The target is a 2Fe-2S iron-sulfur cluster-binding protein from bacteria, one of a family whose clusters typically carry electrons.

Target sequence: MTKVTYHSPTGSDVTLDVPPGVSIMQAAVKGGVDGILADCGGQRQCATCHVYVPEQYADQLPPMSEDEDDMLEITACERTDRSRLSCQLVMNDDIDHIDVELPEHQR

The binder is a 90-residue minibinder built from helices.

Starting design: SNREMRVKRVIVKIIRRIAELMLEGLGDDRIADRVSREFARDMRREFRGVSRDEILEHARELAEKYLKRRGREHLKERVFRLFKRILRRV

The two are predicted to dock like this:
Amino acid sequence: MTKVTYHSPTGSDVTLDVPPGVSIMQAAVKGGVDGILADCGGQRQCATCHVYVPEQYADQLPPMSEDEDDMLEITACERTDRSRLSCQLVMNDDIDHIDVELPEHQR
Amino acid sequence: SNREMRVKRVIVKIIRRIAELMLEGLGDDRIADRVSREFARDMRREFRGVSRDEILEHARELAEKYLKRRGREHLKERVFRLFKRILRRV
């Protein structure tokens, strides 16, 4: 189990226990976290699951694919060096805890 | 909208492909030919019912964003001219 903390832009935080093999986006949708959408069901064909991941977690996360890199150009909020698509961030047993910051909006 | 996002997805992938082929040293005619063939089906499917002006406005914006992030903003006008050539073949 990985603990994932979702930091809302309004300052509200939600922490969920995420099983291995489950993405940060999937857990957010199941757990009712506002601010992440799953318009394409995690197929990297949409950009509505955008999150910012603090640099300290970068080495624990899957590398960004070409498709994710392309789709990050069309997110509703600004892309930064910390931007990821949360549908691509699949948890595993080597990750104890991760923080993600939700953007102001996904559309 | 979901439709707008699907259109933008095709546009950004075309821009990436143009930029890749430029870096491989292909000339504009070969880039336009290869990319138009590669994306013909996607363009016909996803650009259906979308005005040419709307597609080009998105393409200009996305070419700028894509190239700027990768330190290649100086290629913006060439990439956009190639995008226009590719779109005309659909």

How does this starting design sit? In the computed model, its helices 1 and 3 lie against an acidic stretch of the target, where Glu66, Asp67, Asp69, Asp70 and Glu73 surround the less polar Met71 and Ile74. From helix 1, the binder's Met5 rests on the target's Ala47 and Thr48, Lys8 on Ile74, Arg9 on Met71, and Val12 on Asp70 and Glu73. Lys13 and Arg16 form salt bridges with the acidic residues, while Glu20 sits uncomfortably near the target's Glu66, like charge facing like. From helix 3, Leu62 covers Glu73 and Ile74, and Lys65 hydrogen-bonds to the backbone of Glu73. Arg69 pairs with Glu73 and Asp81 and reaches the backbone of Arg79, and Arg70 pairs with Asp69 and Glu73. Both arginines also lie close to the like-charged Arg79.

Structures and outcomes alike are a prediction model's reasonable guesses; nothing here has been measured. Each candidate below applies its swaps to the incumbent, the best design so far, and replaces it only if it is predicted to be better.

What if the binder swaps R9F and L21R, both on helix 1? The pair is predicted to improve binding, by a plain margin, and becomes the incumbent. Arg9 lay only on the target's Met71; Phe9 covers Met71 and also the flanks of Asp67 and Asp70. A likely reason is that a nonpolar aromatic ring suits Met71 better than a charged side chain does. Position 21 has no lasting contact before or after, so the contacts point to position 9, though the two swaps are not tested apart. Nearby, Met5 now reaches Ile74, Arg17 pairs with Glu66, and Arg16 trades its salt bridge with Glu66 for one with Asp69.

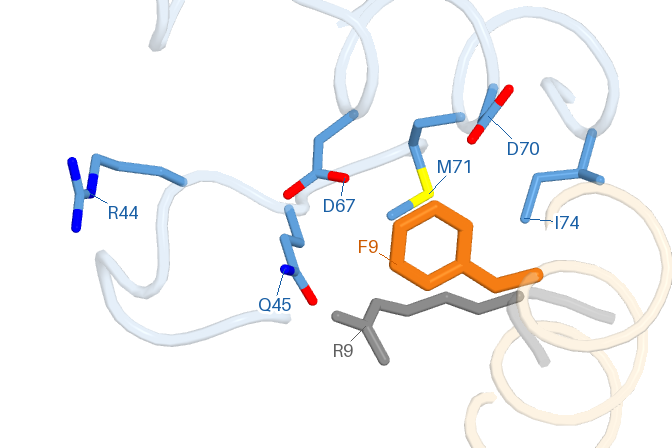
R9F beside the target's Asp67, Asp70 and Met71, with the old side chain in gray, the new one in orange and the target's residues in blue. Here and below, any dashes link polar atoms that lie close in one sampled model; the text goes by what most predictions agree on, which may be fewer bonds.

What if M5H, F9M and V12H change helix 1 while Y66N changes helix 3? This candidate is strongly disfavored by the calculation, and the incumbent stays. Met5 was resting on the target's Ala47 and Ile74, Phe9 on Asp67, Asp70 and Met71, and Val12 on Asp70 and Glu73; Tyr66 only grazed Asp70 and Glu73. The model can no longer place the binder reliably, so the new contacts can't be read. Putting polar side chains where Met5 and Val12 sat may cost nonpolar contact, but the four swaps can't be separated.

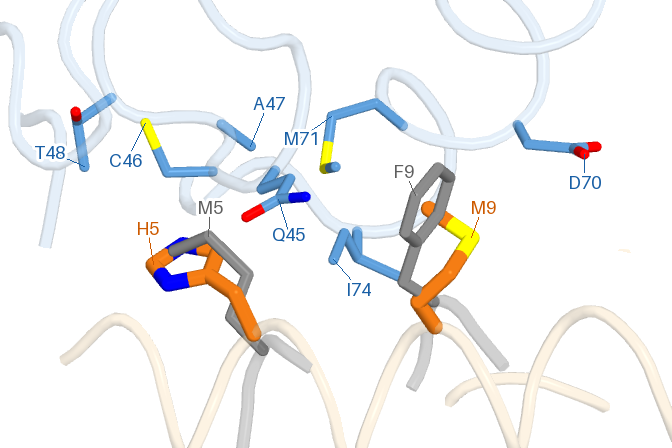
M5H and F9M, near the target's Ala47, Met71 and Ile74.

Can the binder manage with K13N on helix 1 and L62N, R69S and R70H on helix 3? Binding is predicted to be greatly impaired, and the incumbent holds its place. Lys13 had salt bridges with the target's Asp67 and Asp70, Arg69 with Glu73 and Asp81, and Arg70 with Asp69 and Glu73; Leu62 lightly touched Glu73 and Ile74. With these swaps the model finds no dependable placement. The probable cause is the loss of so much positive charge opposite an acidic surface, though no single swap can be blamed.

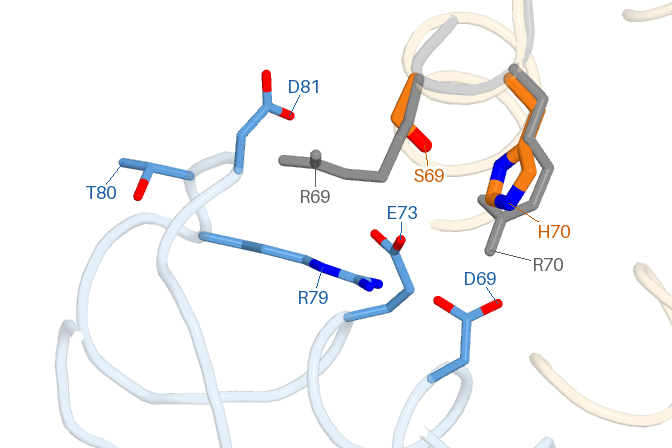
R70H and R69S, laid onto the earlier design's pose, with the target's Asp69, Glu73, Arg79 and Asp81.

How does the binder fare with M5K, R16P and R17F on helix 1, plus R69D on helix 3? The calculation disfavors this candidate by a wide margin, so the incumbent is kept. Arg16 had lain along the target's Glu66 and Asp70 and paired with Asp69 and Asp70, Arg17 had paired with Glu66, and Arg69 had held Glu73 and Asp81. Met5 had covered Ala47 and Ile74. None of the replacements can be placed with confidence. One plausible contributor is proline, which tends to break a helix, here in the middle of the one that carries much of the interface.

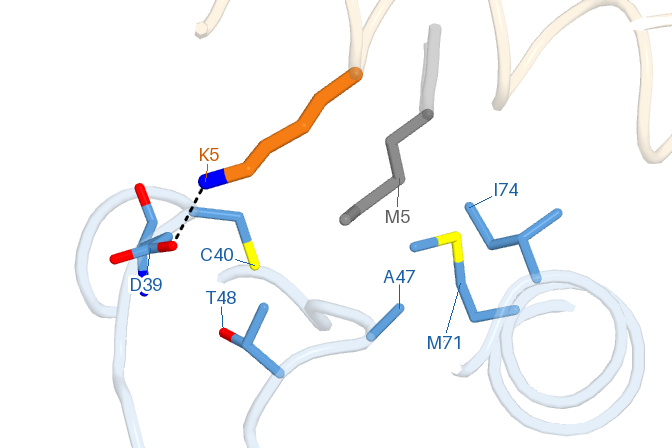
M5K, with the target's Ala47, Thr48, Met71 and Ile74 drawn nearby.

Would two smaller side chains do on helix 1, with F9S and R16N? This candidate is predicted to impair binding severely, and the incumbent remains. Phe9 had spread over the target's Asp67, Asp70 and Met71, while Arg16 had paired with Asp69 and Asp70. Serine is too small to replace the ring's nonpolar surface, and asparagine carries no charge; together those losses may explain why the model no longer settles on a pose. Which matters more is unknown.

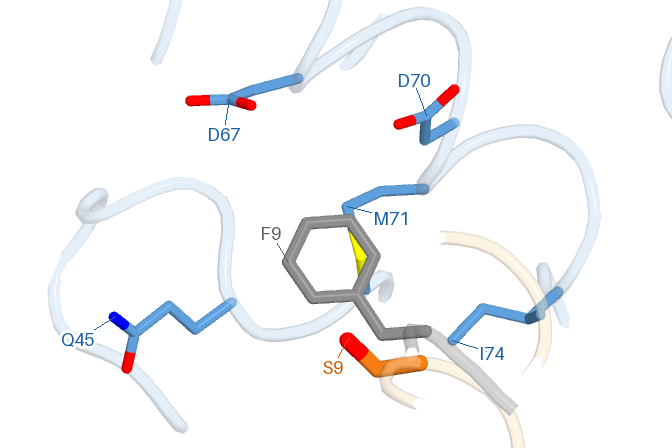
F9S, facing the target's Asp67, Asp70 and Met71.

What do the milder swaps K13Q, on helix 1, and R69K, on helix 3, do? They are strongly disfavored by the calculation, and the incumbent stands. Here the pose can still be read. Gln13 only brushes the target's Asp67 and Asp70, where Lys13 made salt bridges. Lys69 keeps its pairing with Asp81 and its place against Arg79, but loses the salt bridge with Glu73 and the hydrogen bond to the backbone of Arg79. Arg17 also lets go of Glu66. The weaker charge pairing probably accounts for much of the drop, shared between the two positions in unknown proportion.

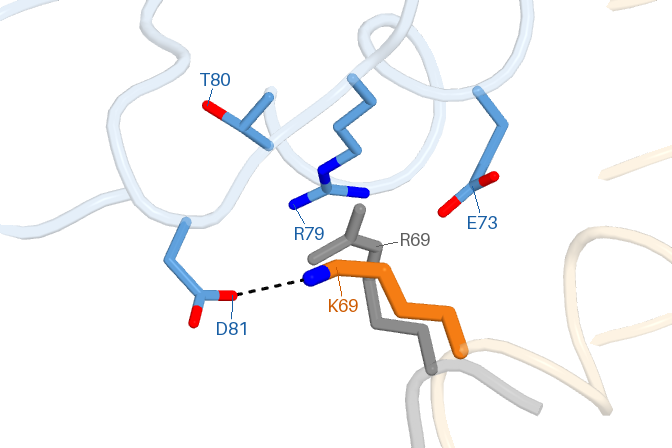
R69K, with the target's Glu73, Arg79, Thr80 and Asp81.

Can R16V on helix 1 and K65E on helix 3 be tolerated? Binding is predicted to suffer heavily, and the incumbent is unchanged. Arg16 had paired with the target's Asp69 and Asp70, and Lys65 had hydrogen-bonded to the backbone of Glu73. The model offers no trustworthy pose for the result. Valine cannot form a salt bridge, and glutamate brings negative charge to a surface already rich in it, so lost attraction is the likely theme.

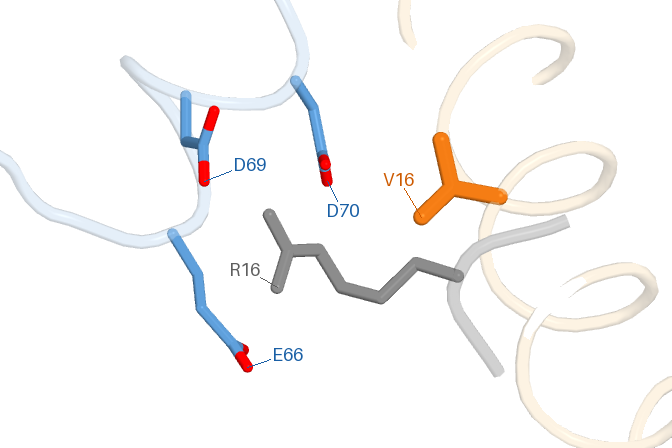
R16V, beside the target's Glu66, Asp69 and Asp70.

What about F9L and R17Y on helix 1 together with L62E and K65E on helix 3? The calculation disfavors the set by a large margin, leaving the incumbent in place. The ring of Phe9 had covered the target's Met71 and its acidic neighbors, Arg17 had paired with Glu66, Leu62 had touched Glu73 and Ile74, and Lys65 had bonded to the backbone of Glu73. No new contacts can be read with confidence. Two added glutamates near Glu73 would be expected to repel it, but F9L and R17Y may also contribute.

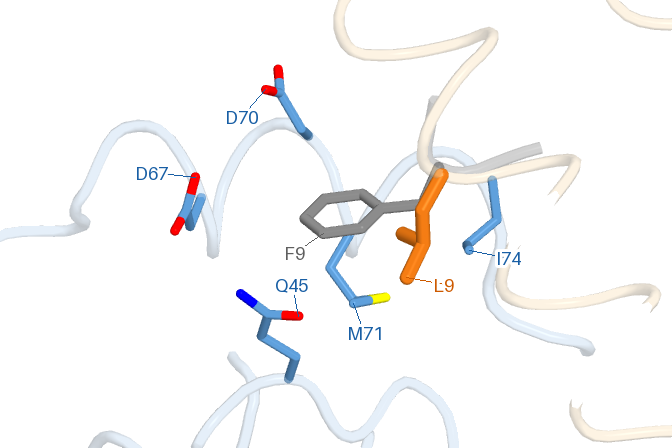
F9L, laid onto the earlier design's pose, with the target's Asp67, Asp70 and Met71.

Does the binder accept F9K and R16N on helix 1 with Y66Q and R69K on helix 3? A large loss of binding is predicted, and the incumbent survives. Phe9's cover over the target's Met71 and Arg16's salt bridges with Asp69 and Asp70 are both at stake, along with Arg69's hold on Glu73 and Asp81 and Tyr66's light touch on Asp70 and Glu73. The placement becomes unreliable. Lysine at position 9 adds positive charge near acids, yet this does not rescue the candidate, perhaps because it gives up the ring's nonpolar surface.

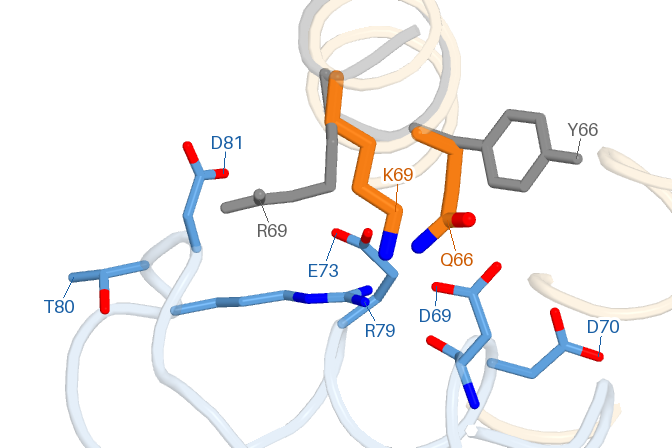
R69K and Y66Q, laid onto the earlier design's pose, with the target's Asp70, Glu73, Arg79 and Asp81.

Do the nonpolar-for-nonpolar swaps M5L and V12L work on helix 1, alongside K13N there and K65A on helix 3? They are predicted to impair binding greatly, and the incumbent stays. Leucine keeps the oily character that Met5 showed the target's Ala47 and Ile74, and that Val12 showed Asp70 and Glu73. Asn13, however, lacks the charge that paired with Asp67 and Asp70, and Ala65 cannot make the side-chain hydrogen bond to the backbone of Glu73. These polar losses may weigh most, but with no reliable pose that remains a guess.

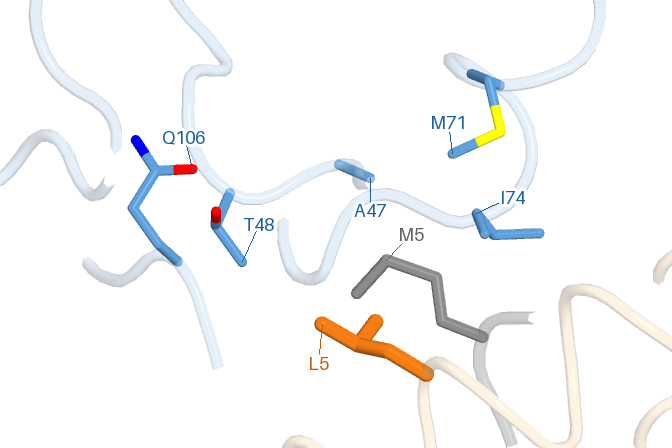
M5L, with the target's Ala47, Thr48, Met71 and Ile74.

What if R30E on helix 2 is joined by D53E, H58W and Y66F on helix 3? The combination is favored by the calculation, plainly so, and becomes the incumbent. Of the four positions only 66 meets the target, and Phe66 grazes Asp70 and Glu73 just as Tyr66 did. Positions 30, 53 and 58 have no lasting contact before or after. The contacts therefore don't explain the gain, and no swap can claim it.

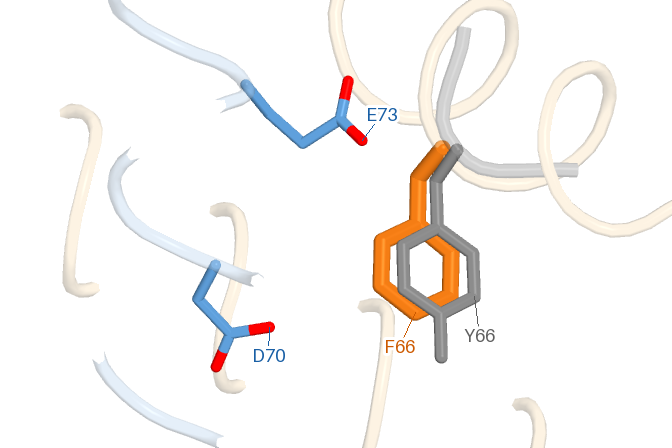
Y66F, near the target's Asp70 and Glu73.

Can polar atoms be added to the rings, with F9Y on helix 1 and F66W on helix 3? This is predicted to impair binding by a wide margin, and the incumbent holds. Tyr9 gains a hydrogen bond to the target's Asp67 and stays on Met71, but no longer lies against Asp70. Trp66 gains a hydrogen bond to Asp70, and Arg16 a salt bridge with Glu66, while Val12 loses Glu73. New polar contacts evidently don't guarantee a better prediction; the contacts alone don't show why the drop is so large.

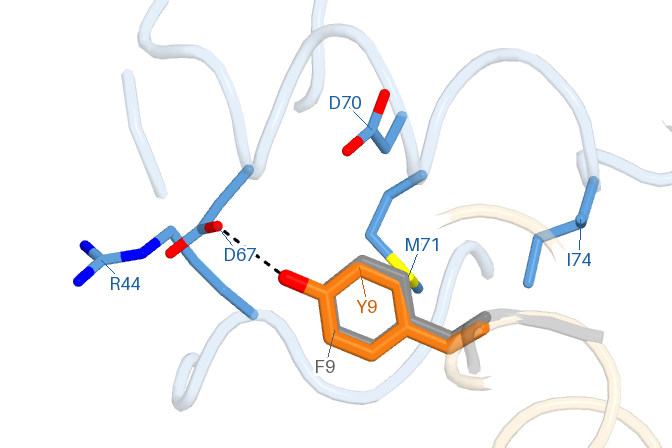
F9Y, with the target's Asp67, Asp70 and Met71.

How do M5S and K8W, near the start of helix 1, turn out? They are disfavored by the calculation, clearly though less drastically than many others, and the incumbent remains. In the incumbent, Met5 covers the target's Cys46, Thr48 and Ile74; Ser5 only skims Ile74. Trp8 still rests on Ile74, as Lys8 did, but Leu62 loses its own contact there. The small, polar serine probably leaves nonpolar surface uncovered, though Trp8 may share the blame.

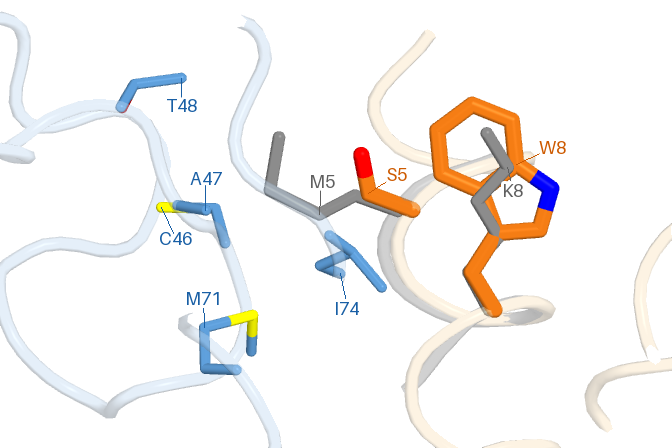
M5S and K8W, around the target's Cys46, Thr48 and Ile74.

Is there room on helix 3 for L62I and F66H? Binding is predicted to fall sharply, and the incumbent keeps its place. Ile62 meets the target's Ile74 only lightly, where Leu62 sat firmly. His66 keeps a slight touch on Glu73 but loses Asp70, and Arg69 drops its hydrogen bond to the backbone of Arg79. Leucine and isoleucine are the same size, so the difference in shape may matter here, but the two swaps are not separated.

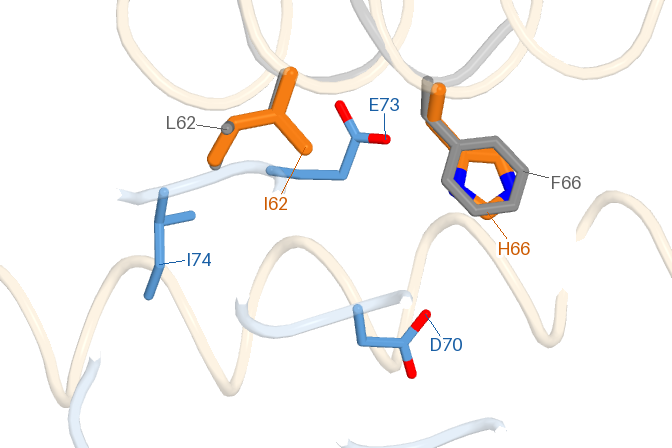
L62I and F66H, with the target's Asp70, Glu73 and Ile74.

What if F66W returns on helix 3 with E54T beside it, plus I14V on helix 1 and D33R on helix 2? The candidate is predicted to impair binding, by a plain rather than a large margin, so the incumbent stays. Trp66 again hydrogen-bonds to the target's Asp70, Arg16 again gains Glu66, and Val12 again loses Glu73. The other three positions have no lasting contact with the target. The loss of Val12's contact may be part of the cost of the bulkier ring at 66, but the companion swaps can't be excluded.

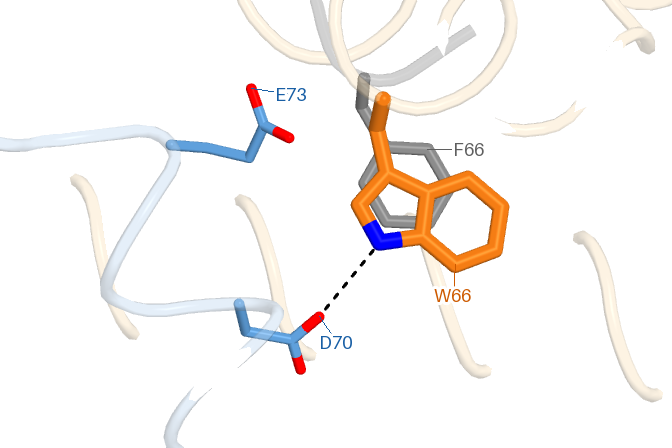
F66W, beside the target's Asp70 and Glu73.

What follows from F9L, V12D and R17E on helix 1 with R69S on helix 3? The calculation disfavors them heavily, and the incumbent is retained. Val12 had lain against the target's Asp70 and Glu73, Arg17 had lightly touched Glu66, Phe9 had covered Met71, and Arg69 had paired with Glu73 and Asp81. No dependable pose remains. Asp12 and Glu17 would face acidic residues with more negative charge, a probable source of repulsion, while Ser69 gives up a positive one.

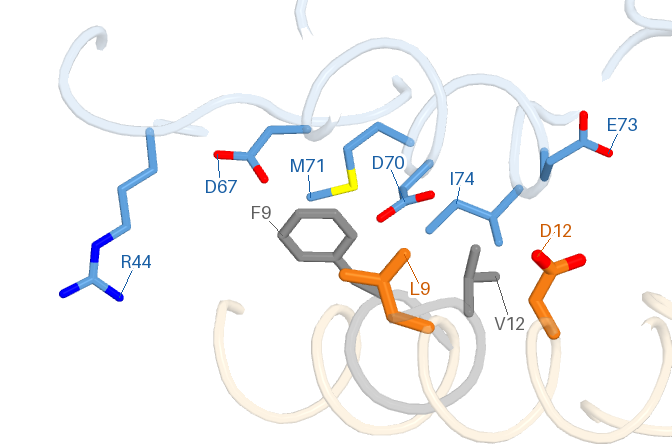
F9L and V12D, with the target's Asp67, Asp70, Met71 and Glu73.

Do R3K, on helix 1, and E57R, on helix 3, matter? Predicted binding is essentially unchanged, and the incumbent is kept. Neither position has a lasting contact with the target before or after, which fits the flat result. The first swap also preserves positive charge; the second reverses a charge, apparently without consequence out here.

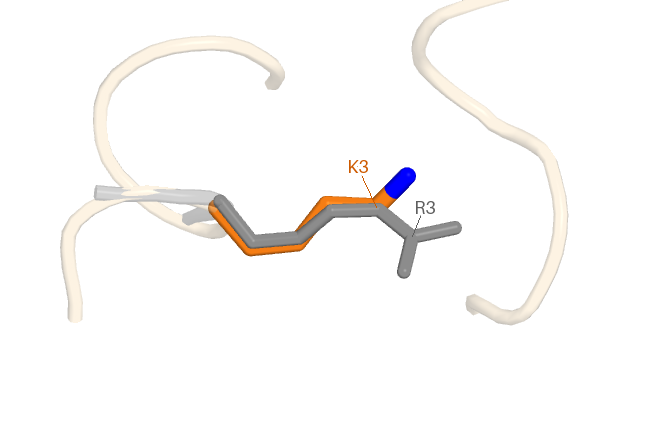
R3K, at a position with no target residue close enough to be drawn.

Finally for charge, what do E20T on helix 1 and R69E on helix 3 do? The pair is predicted to impair binding, plainly, and the incumbent stays. Thr20 removes the clash of like charges with the target's Glu66. Glu69, however, replaces salt bridges to Glu73 and Asp81 with a repulsive approach to Glu73, and the hydrogen bond to the backbone of Arg79 is gone. Lys65 now lies against Glu73, evidently without making up the difference. The reversed charge at 69 is the likelier cause.

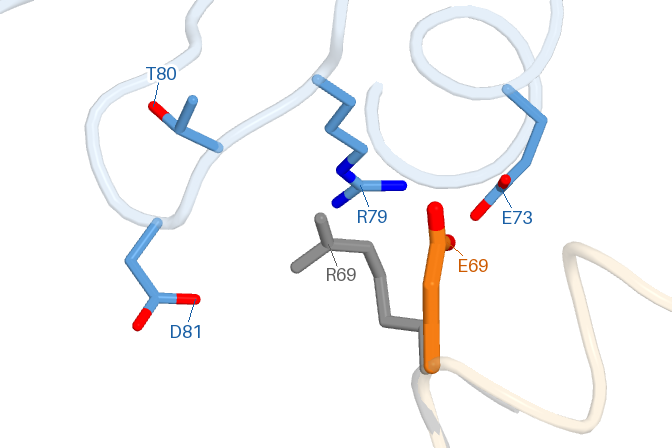
R69E, with the target's Glu73, Arg79 and Asp81.

The best design overall is therefore the one that combines R9F and L21R with R30E, D53E, H58W and Y66F, and its predicted gain over the starting design is large.

Best design: SNREMRVKFVIVKIIRRIAERMLEGLGDDEIADRVSREFARDMRREFRGVSREEILEWARELAEKFLKRRGREHLKERVFRLFKRILRRV

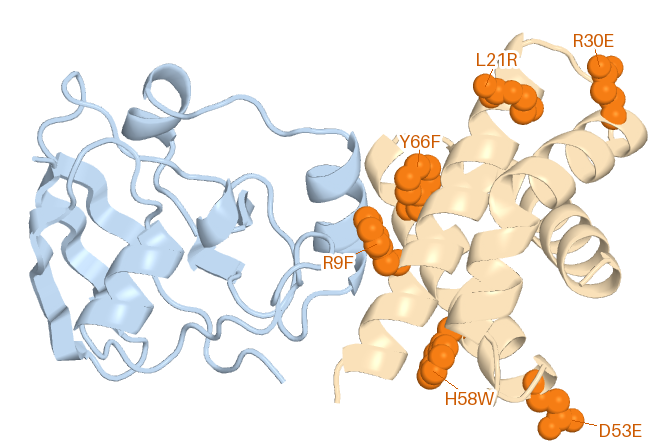
The whole complex, with the target in pale blue, the binder in pale orange and the side chains that differ from the start as orange spheres.

What does this target want from a binder? The predictions favor a positively charged, partly nonpolar face that matches its acidic helix. On the binder's helix 1, Met5 covers Cys46, Thr48 and Ile74, and Phe9 covers Met71 and its neighbors; every replacement tried at either spot comes out worse, always in company. Val12 wants to stay nonpolar and compact, with the same caveat. Lys13 and Arg16 should keep their positive charge for Asp67, Asp69 and Asp70.

On helix 3, Leu62 serves Ile74, and Arg69 looks especially valuable, since serine, aspartate, lysine and glutamate all appear only in disfavored sets. Arg70 pairs with Asp69 and Glu73, though it is tested just once, among other swaps. At 66, a phenylalanine sits in the best design, while tryptophan's extra hydrogen bond brings no predicted gain.

What should be avoided? Chiefly, adding negative charge opposite the acidic helix, trading away arginines and lysines that form salt bridges, and shrinking the nonpolar side chains over Met71 and Ile74. Positions away from the target can still matter, as the unexplained gain with R30E, D53E and H58W alongside Y66F suggests. Because nearly every lesson comes from swaps made together, testing them singly would be the natural next step.